# Fitting a nanobody to a PqqD family chaperone

An exposed tyrosine stood on a β-strand of the target, a PqqD family peptide modification chaperone. It offered a binder a ring to lean on, a hydroxyl for hydrogen bonding and a backbone to pair with. Methionine and valine side chains lay nearby, and helices completed the site.

Target sequence: MIGRVNMTIALEDKVQRHTELVFAHMGNEVVMMSEDQSDYLGLNGVASRIWEMLEQPLAVDVVCTKLQQEFEVSKEQCEQDVLLFLNEMQQRNLIQVLSS

Starting nanobody: EVQLVESGGGVVQPGGSLRLSCAASGFTFSDYYMSWVRQAPGKGPEWVSSINDDGRKMLYADSVKGRFTISRDNSKNTLYLQMNSLRPEDTALYYCARDLVTRGRGYYTVRIDHSSQGTLVTVSS

Computed backbone of the complex, before any changes:
């Protein structure tokens, strides 16, 4: 929808996946069908874990902390990768930034 | 020229089984994800199942899970859909589709870029 303002997500922002999305699992990967079923989006293993965490609202820095408990990654790299991923998901209307 | 030619449709009683085949040519079959889509009379297309390029990852619509099995034989350039425990609501035109995969950071998208003309499956008592 033209006219929607997409803000760059920061570490202190609280994010959550949109509640009306239909998704499934293909192995350990989350898969989401488009509304018209003409395409789907698949998430890799790490991204699928982020997706599962975001059933509930979470601050981005908390997401990064939880990921570091599960995966061997530096804080700096984790934050960079997570922010890039979440901004792409926001542009696709898959997650939302919540007002605190 | 990309060609997808399906076969195996027909008329079957409820509870019966059919196996659909889709023969692919004009592209490197083993490089592509593939899908089955169906369209019931008077309805829009409904995605049924997808399979990745090496055949090891499969995805099913909830309406067919446990009854249908997607598979592929890359040595024969052929996609399959085994349909068991068929119900009247499975009546539709079934077609196979080649899927284009585009990769991003942490995700990928899969989009139909070519499809066959379809084969009719009728499930009636």
């Amino acid at each position: 929808m033209i006219g929607r303002v997409n803000m760059t997500i920061a570490l202190e922002d609280k994010v959550q996946r949109h509640t009306e999305l239909v998704f499934a699992h293909m192995g350990n990967e989350v898969v989401m069908m488009s509304e018209d079923q003409s395409d789907y989006l698949g998430l890799n293993g790490v991204a699928s874990r982020i997706w599962e965490m975001l059933e509930q609202p979470l601050a981005v820095d908390v997401v990064c902390t939880k990921l570091q408990q599960e995966f061997e990654v530096s804080k700096e790299q984790c934050e960079q990768d997570v922010l890039l991923f979440l901004n792409e998901m926001q542009q696709r209307n898959l997650i939302q930034v919540l007002s605190s | 020229e990309v060609q997808l030619v399906e076969s195996g449709g027909g008329v079957v009683q409820p509870g019966g089984s059919l196996r659909l085949s889709c023969a692919a040519s004009g592209f490197t079959f083993s490089d592509y994800y593939m899908s089955w889509v169906r369209q019931a009379p008077g309805k829009g297309p409904e995605w049924v199942s997808s399979i990745n390029d090496d055949g090891r990852k499969m995805l099913y619509a909830d309406s067919v899970k446990g009854r249908f099995t997607i598979s592929r034989d890359n040595s024969k350039n052929t996609l399959y859909l085994q349909m068991n425990s068929l119900r009247p609501e499975d009546t539709a035109l079934y077609y196979c589709a080649r899927d284009l995969v585009t990769r991003g950071r942490g995700y990928y998208t899969v989009r139909i870029d070519h499809s066959s003309q379809g084969t009719l499956v009728t499930v009636s008592s």

Nothing here was measured: the structures were predicted, and the effect of each sequence change was estimated from the computed interface. Residues are numbered sequentially along each chain, not by an antibody scheme.

At the start, binder G106, Y108 and V110 formed backbone hydrogen bonds with target N44, G42 and Y40, respectively, while binder Y107 lay against target L41, E88, M89 and R92. In the binder's CDR2 region, S50 touched target Y40, L59 rested on target M26 and V31, and K57 lay along target M26 and formed a salt bridge with target E29. Each candidate was compared with its parent sequence, the best design up to that point.

## 1. Y33F/S50Y/K57S

Here is what Y33F/S50Y/K57S did to the binder: it lowered predicted affinity. No reliable pose emerged, so only the old contacts offered clues. Serine was probably too short to keep the salt bridge to target E29, and tyrosine at binder position 50 may have crowded target Y40, which binder Y33 had only grazed.

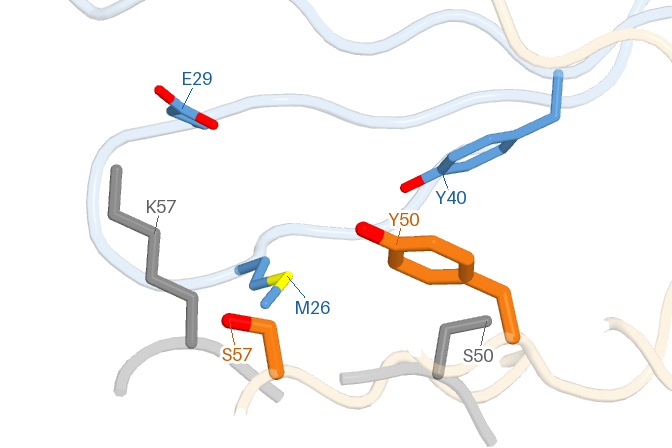
K57S and S50Y are shown with old side chains in gray, new ones in orange, and target M26, E29 and Y40 in blue. Only one of the repeated predictions is pictured each time, with dashes for its possible hydrogen bonds; the text goes by what most predictions agree on, which may be fewer bonds.

## 2. M58I/L59F

With M58I/L59F, the binder was expected to bind far less tightly. Binder M58 had brushed target M26, and binder L59 had covered target M26 and V31. Both replacements were hydrophobic, yet the complex became uncertain, suggesting that their shapes did not suit this version of the loop.

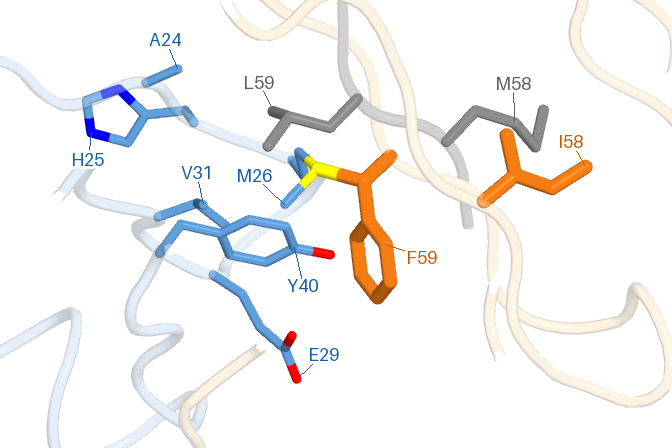
M58I and L59F are shown near target M26, V31 and Y40.

## 3. K57H/M58V/L59Y

The binder bearing K57H/M58V/L59Y was predicted to stick far worse than the parent sequence. All the replaced residues had touched target M26, and their successors could not be placed with confidence. Histidine, shorter than lysine and mostly neutral, was probably a weaker partner for target E29.

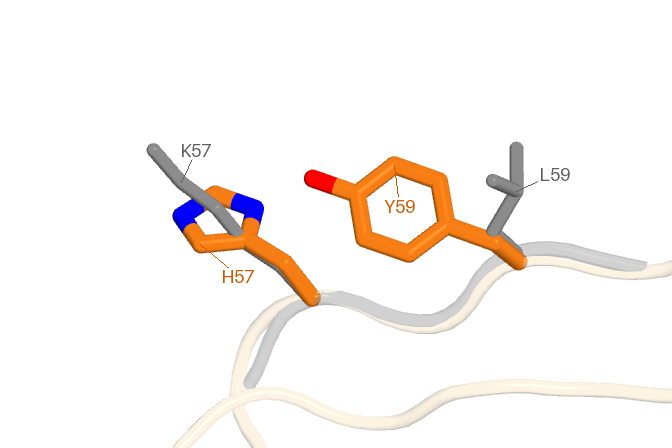
K57H and L59Y are shown with the old binder laid onto the new pose.

## 4. M58I/T102I

According to the structural model, M58I/T102I greatly decreased binding. Binder M58 had only skimmed target M26, and binder T102 in CDR3 had no steady partner. The old contacts therefore did not explain the loss, and the new pose was unreliable.

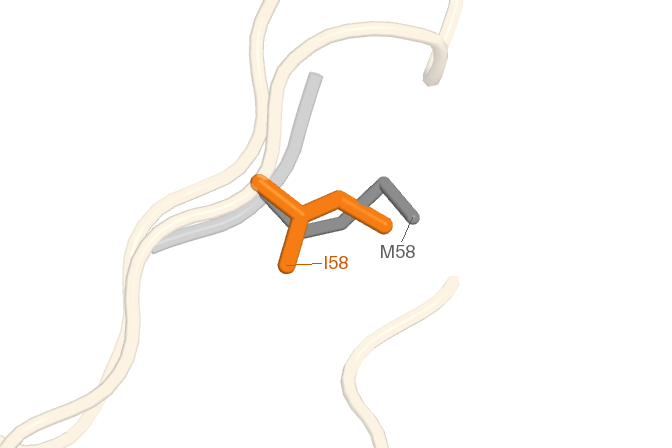
M58I is shown with the old binder superimposed on the new pose.

## 5. Y33V/M58L/L59W

Relative to the parent sequence, Y33V/M58L/L59W seemed in the prediction to strongly disfavor complex formation. Tryptophan may have been too bulky where leucine had met target M26 and V31, and valine removed a ring near target Y40. Without a trustworthy pose, the cause remained open.

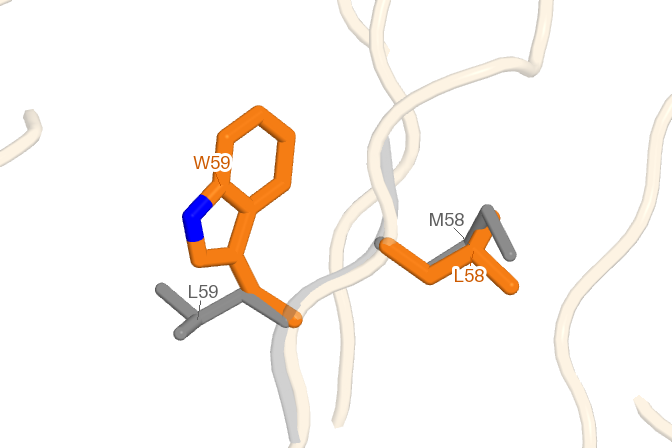
M58L and L59W are shown with the old binder overlaid on the new pose.

## 6. D53T/L59F

D53T/L59F sharply lowered predicted affinity and left the binder's placement uncertain. Binder D53 had made no lasting contact, so suspicion fell on replacing the leucine beside target M26 and V31, as in candidate 2. However, an aspartate can also support a loop's shape without touching the target.

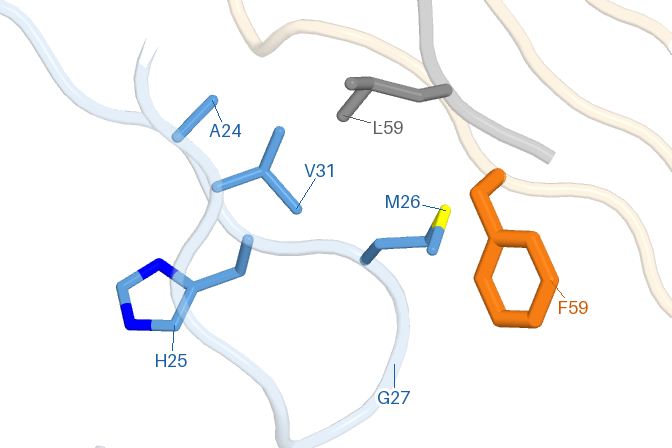
L59F is shown near target A24, H25, M26 and V31.

## 7. Y33S/K57H

With Y33S/K57H, much weaker binding was expected. The substitutions removed the ring that had grazed target Y40 and the lysine that had paired with target E29. Either loss could have mattered, but there was no dependable structure to examine.

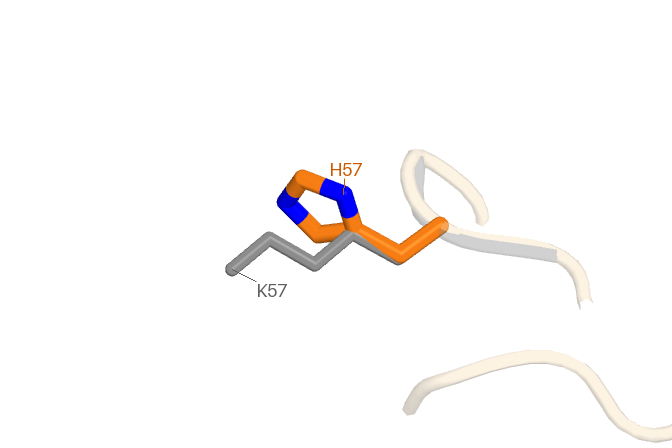
K57H is shown with the old binder aligned to the new pose.

## 8. Y33V/M58Y/L59M

The binder bearing Y33V/M58Y/L59M was predicted to hold the target far worse than the parent sequence, which was still the starting design. Flexible methionine may have fitted target M26 and V31 less snugly than leucine. The other replaced residues had made only glancing contacts, and the new arrangement was unresolved.

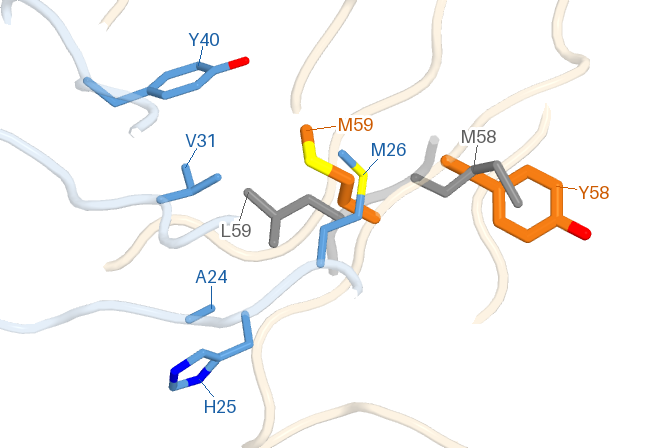
M58Y and L59M are shown near target M26, V31 and Y40.

## 9. K57P/M58I/L59F

According to the structural model, K57P/M58I/L59F greatly increased binding, and this candidate became the parent sequence. Binder P57 gave up the salt bridge to target E29 and only brushed target M26. Binder I58 now lay against target Y40, while binder F59 left target M26 to cover target V31, M33 and Y40. Binder W47 gained contact with target D39 and Y40, and binder S50 formed a hydrogen bond to that tyrosine.

Candidate 2 differed only in lacking K57P, so proline made the difference in this background. Because proline restricts the backbone, it plausibly set the loop in a shape that brought its hydrophobic neighbors around target Y40.

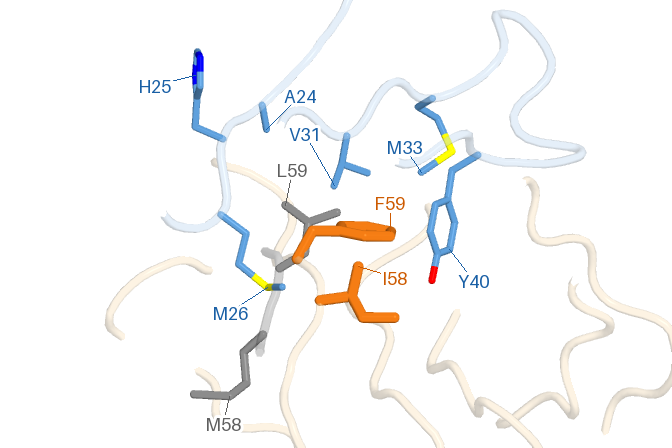
M58I and L59F are shown near target M26, V31, M33 and Y40.

## 10. Y33F/G106L

Relative to the parent sequence, Y33F/G106L was predicted to favor complex formation, and both substitutions were carried forward. Binder L106 kept the backbone hydrogen bond to target N44 and added side-chain contact with target V46, D81 and F85. Nearby, binder R105 gained a hydrogen bond to target N44 and shifted its packing from target L84 to D81, while binder Y107 exchanged target R92 for F85.

Leucine probably filled a largely hydrophobic space that glycine had left empty. Binder F33 still only grazed target Y40, although its contribution could not be separated.

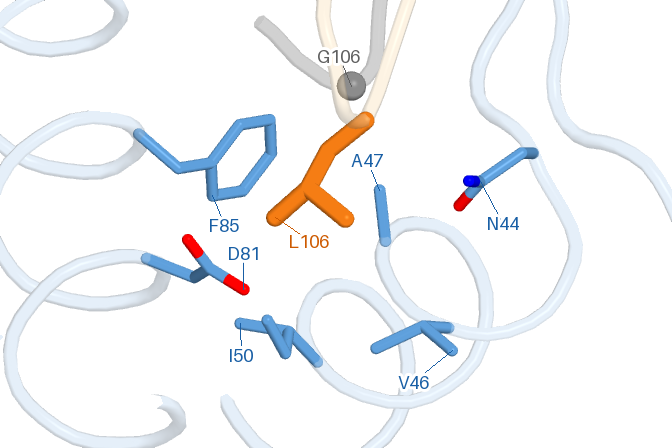
G106L is shown near target N44, V46, D81 and F85.

## 11. S50I/I58W

S50I/I58W cut predicted affinity substantially. Binder I50 still touched target Y40 but lacked serine's hydrogen-bonding hydroxyl. Binder W58 reached target V31, Y40 and G42, yet binder W47 and F59 lost target M33, and binder V110 lost its packing against target Y40. The larger side chains apparently made room for themselves at their neighbors' expense.

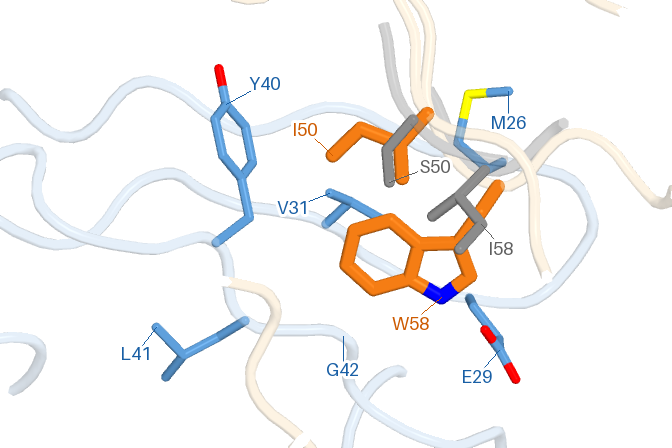
S50I and I58W are shown near target V31, Y40 and G42.

## 12. S50A/I58L/F59S

With S50A/I58L/F59S, the binder was expected to bind far less tightly. Alanine lost the hydrogen bond to target Y40, leucine slipped off that ring, and serine could not cover target V31 and M33 as phenylalanine had. Only faint contacts remained at these positions, which probably accounted for the decline.

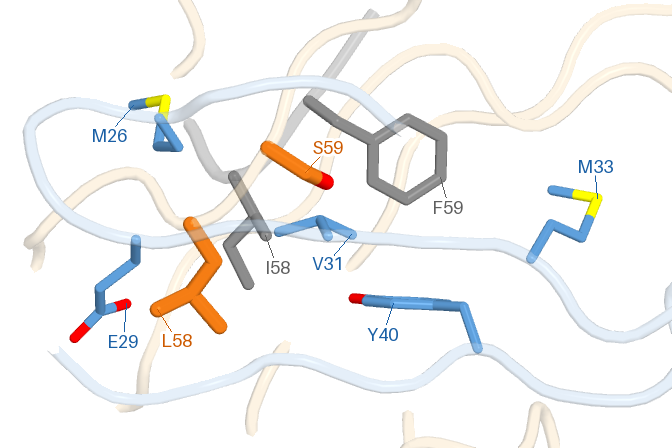
I58L and F59S are shown near target M26, V31, M33 and Y40.

## 13. I58M/F59L/G104R

The binder bearing I58M/F59L/G104R was predicted to stick about as well as the parent sequence, which was retained. Binder M58 rested on target Y40, binder L59 met target M33 and Y40, and binder R104 just reached target E88. With proline at binder position 57, the original methionine and leucine thus engaged the tyrosine too, supporting the idea that loop shape mattered.

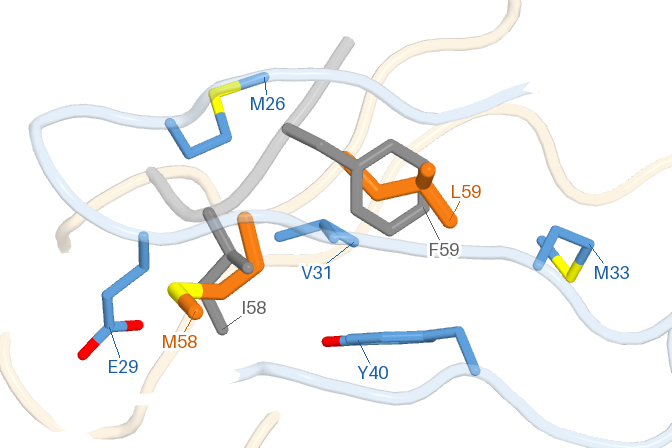
I58M and F59L are shown near target V31, M33 and Y40.

## 14. R56S/P57K/I58M

According to the structural model, R56S/P57K/I58M greatly decreased binding, and no convincing pose remained. Binder R56 had only brushed target M26 and E29, and methionine at binder position 58 had been tolerated in candidate 13. Losing proline was therefore the likeliest cause, though R56S could not be excluded.

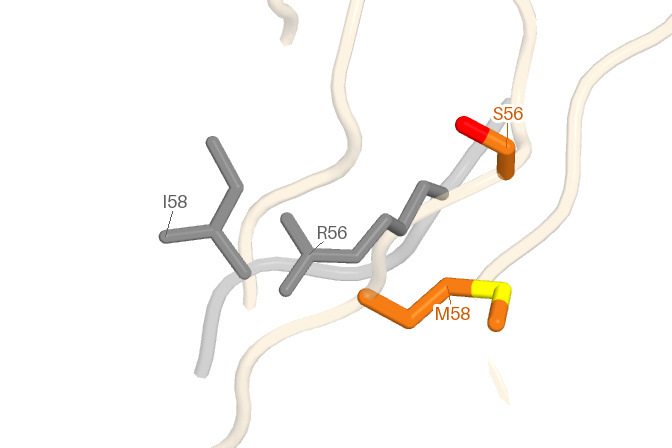
R56S and I58M are shown with the old binder laid over the new pose.

## 15. I58V/F59A

Relative to the parent sequence, I58V/F59A was computed to strongly disfavor complex formation. Binder V58 merely grazed target M26 and Y40, and binder A59 no longer reached target M33 or Y40. A new backbone hydrogen bond between binder I112 and target S38 apparently could not make up for the lost hydrophobic contact.

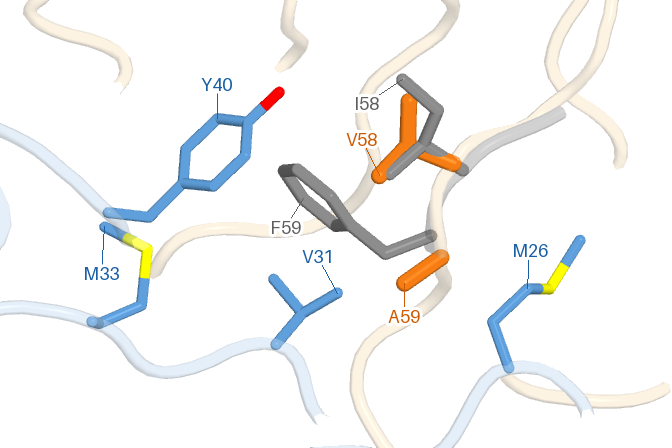
I58V and F59A are shown near target M26, V31, M33 and Y40.

## 16. F33Y/I58R

F33Y/I58R lowered predicted affinity. Binder R58 stayed against target Y40 and added a salt bridge to target E29, while binder position 33 remained marginal. The contacts gave no clear explanation, though ordering and partly desolvating an arginine may have cost more than the bridge returned.

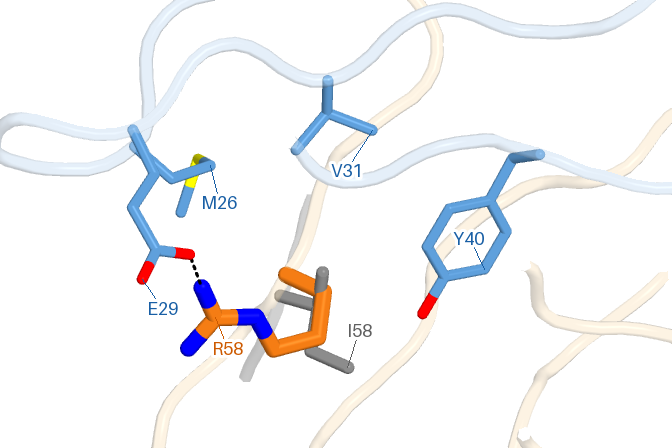
I58R is shown near target M26, E29, V31 and Y40.

## The resulting design and what the target wanted

Candidate 10 was the best design overall. It carried Y33F/K57P/M58I/L59F/G106L and was predicted, with a confident interface, to bind far better than the starting nanobody.

Final sequence: EVQLVESGGGVVQPGGSLRLSCAASGFTFSDYFMSWVRQAPGKGPEWVSSINDDGRPIFYADSVKGRFTISRDNSKNTLYLQMNSLRPEDTALYYCARDLVTRGRLYYTVRIDHSSQGTLVTVSS

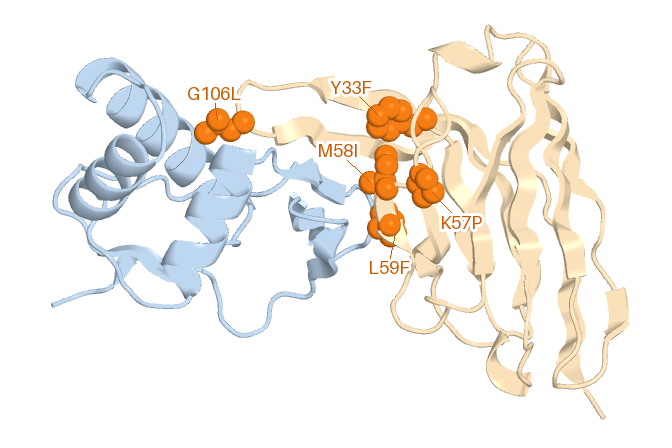
The whole final complex is shown with the target in pale blue, the binder in pale orange and the side chains that differ from the start as orange spheres.

The predictions favored a binder that paired its backbone with target Y40, G42 and N44 through positions 110, 108 and 106, and that surrounded the ring of target Y40. Binder W47 supplied an aromatic face, S50 a small hydrogen-bonding side chain, and position 58 a medium hydrophobic one, isoleucine or methionine. Phenylalanine or leucine at binder position 59 extended the packing to target M33, and proline at binder position 57 appeared to organize the group. Against the target's helices, the favored design placed leucine at binder position 106, between the salt-bridging R105 and the aromatic Y107.

The predictions disfavored candidates that removed the proline, replaced binder S50, shrank binder position 59 to alanine or serine, or put tryptophan or arginine at binder position 58, although each of these changes came with others. A salt bridge to target E29 was dispensable, whereas close packing around target Y40 and M33 marked the designs expected to bind best.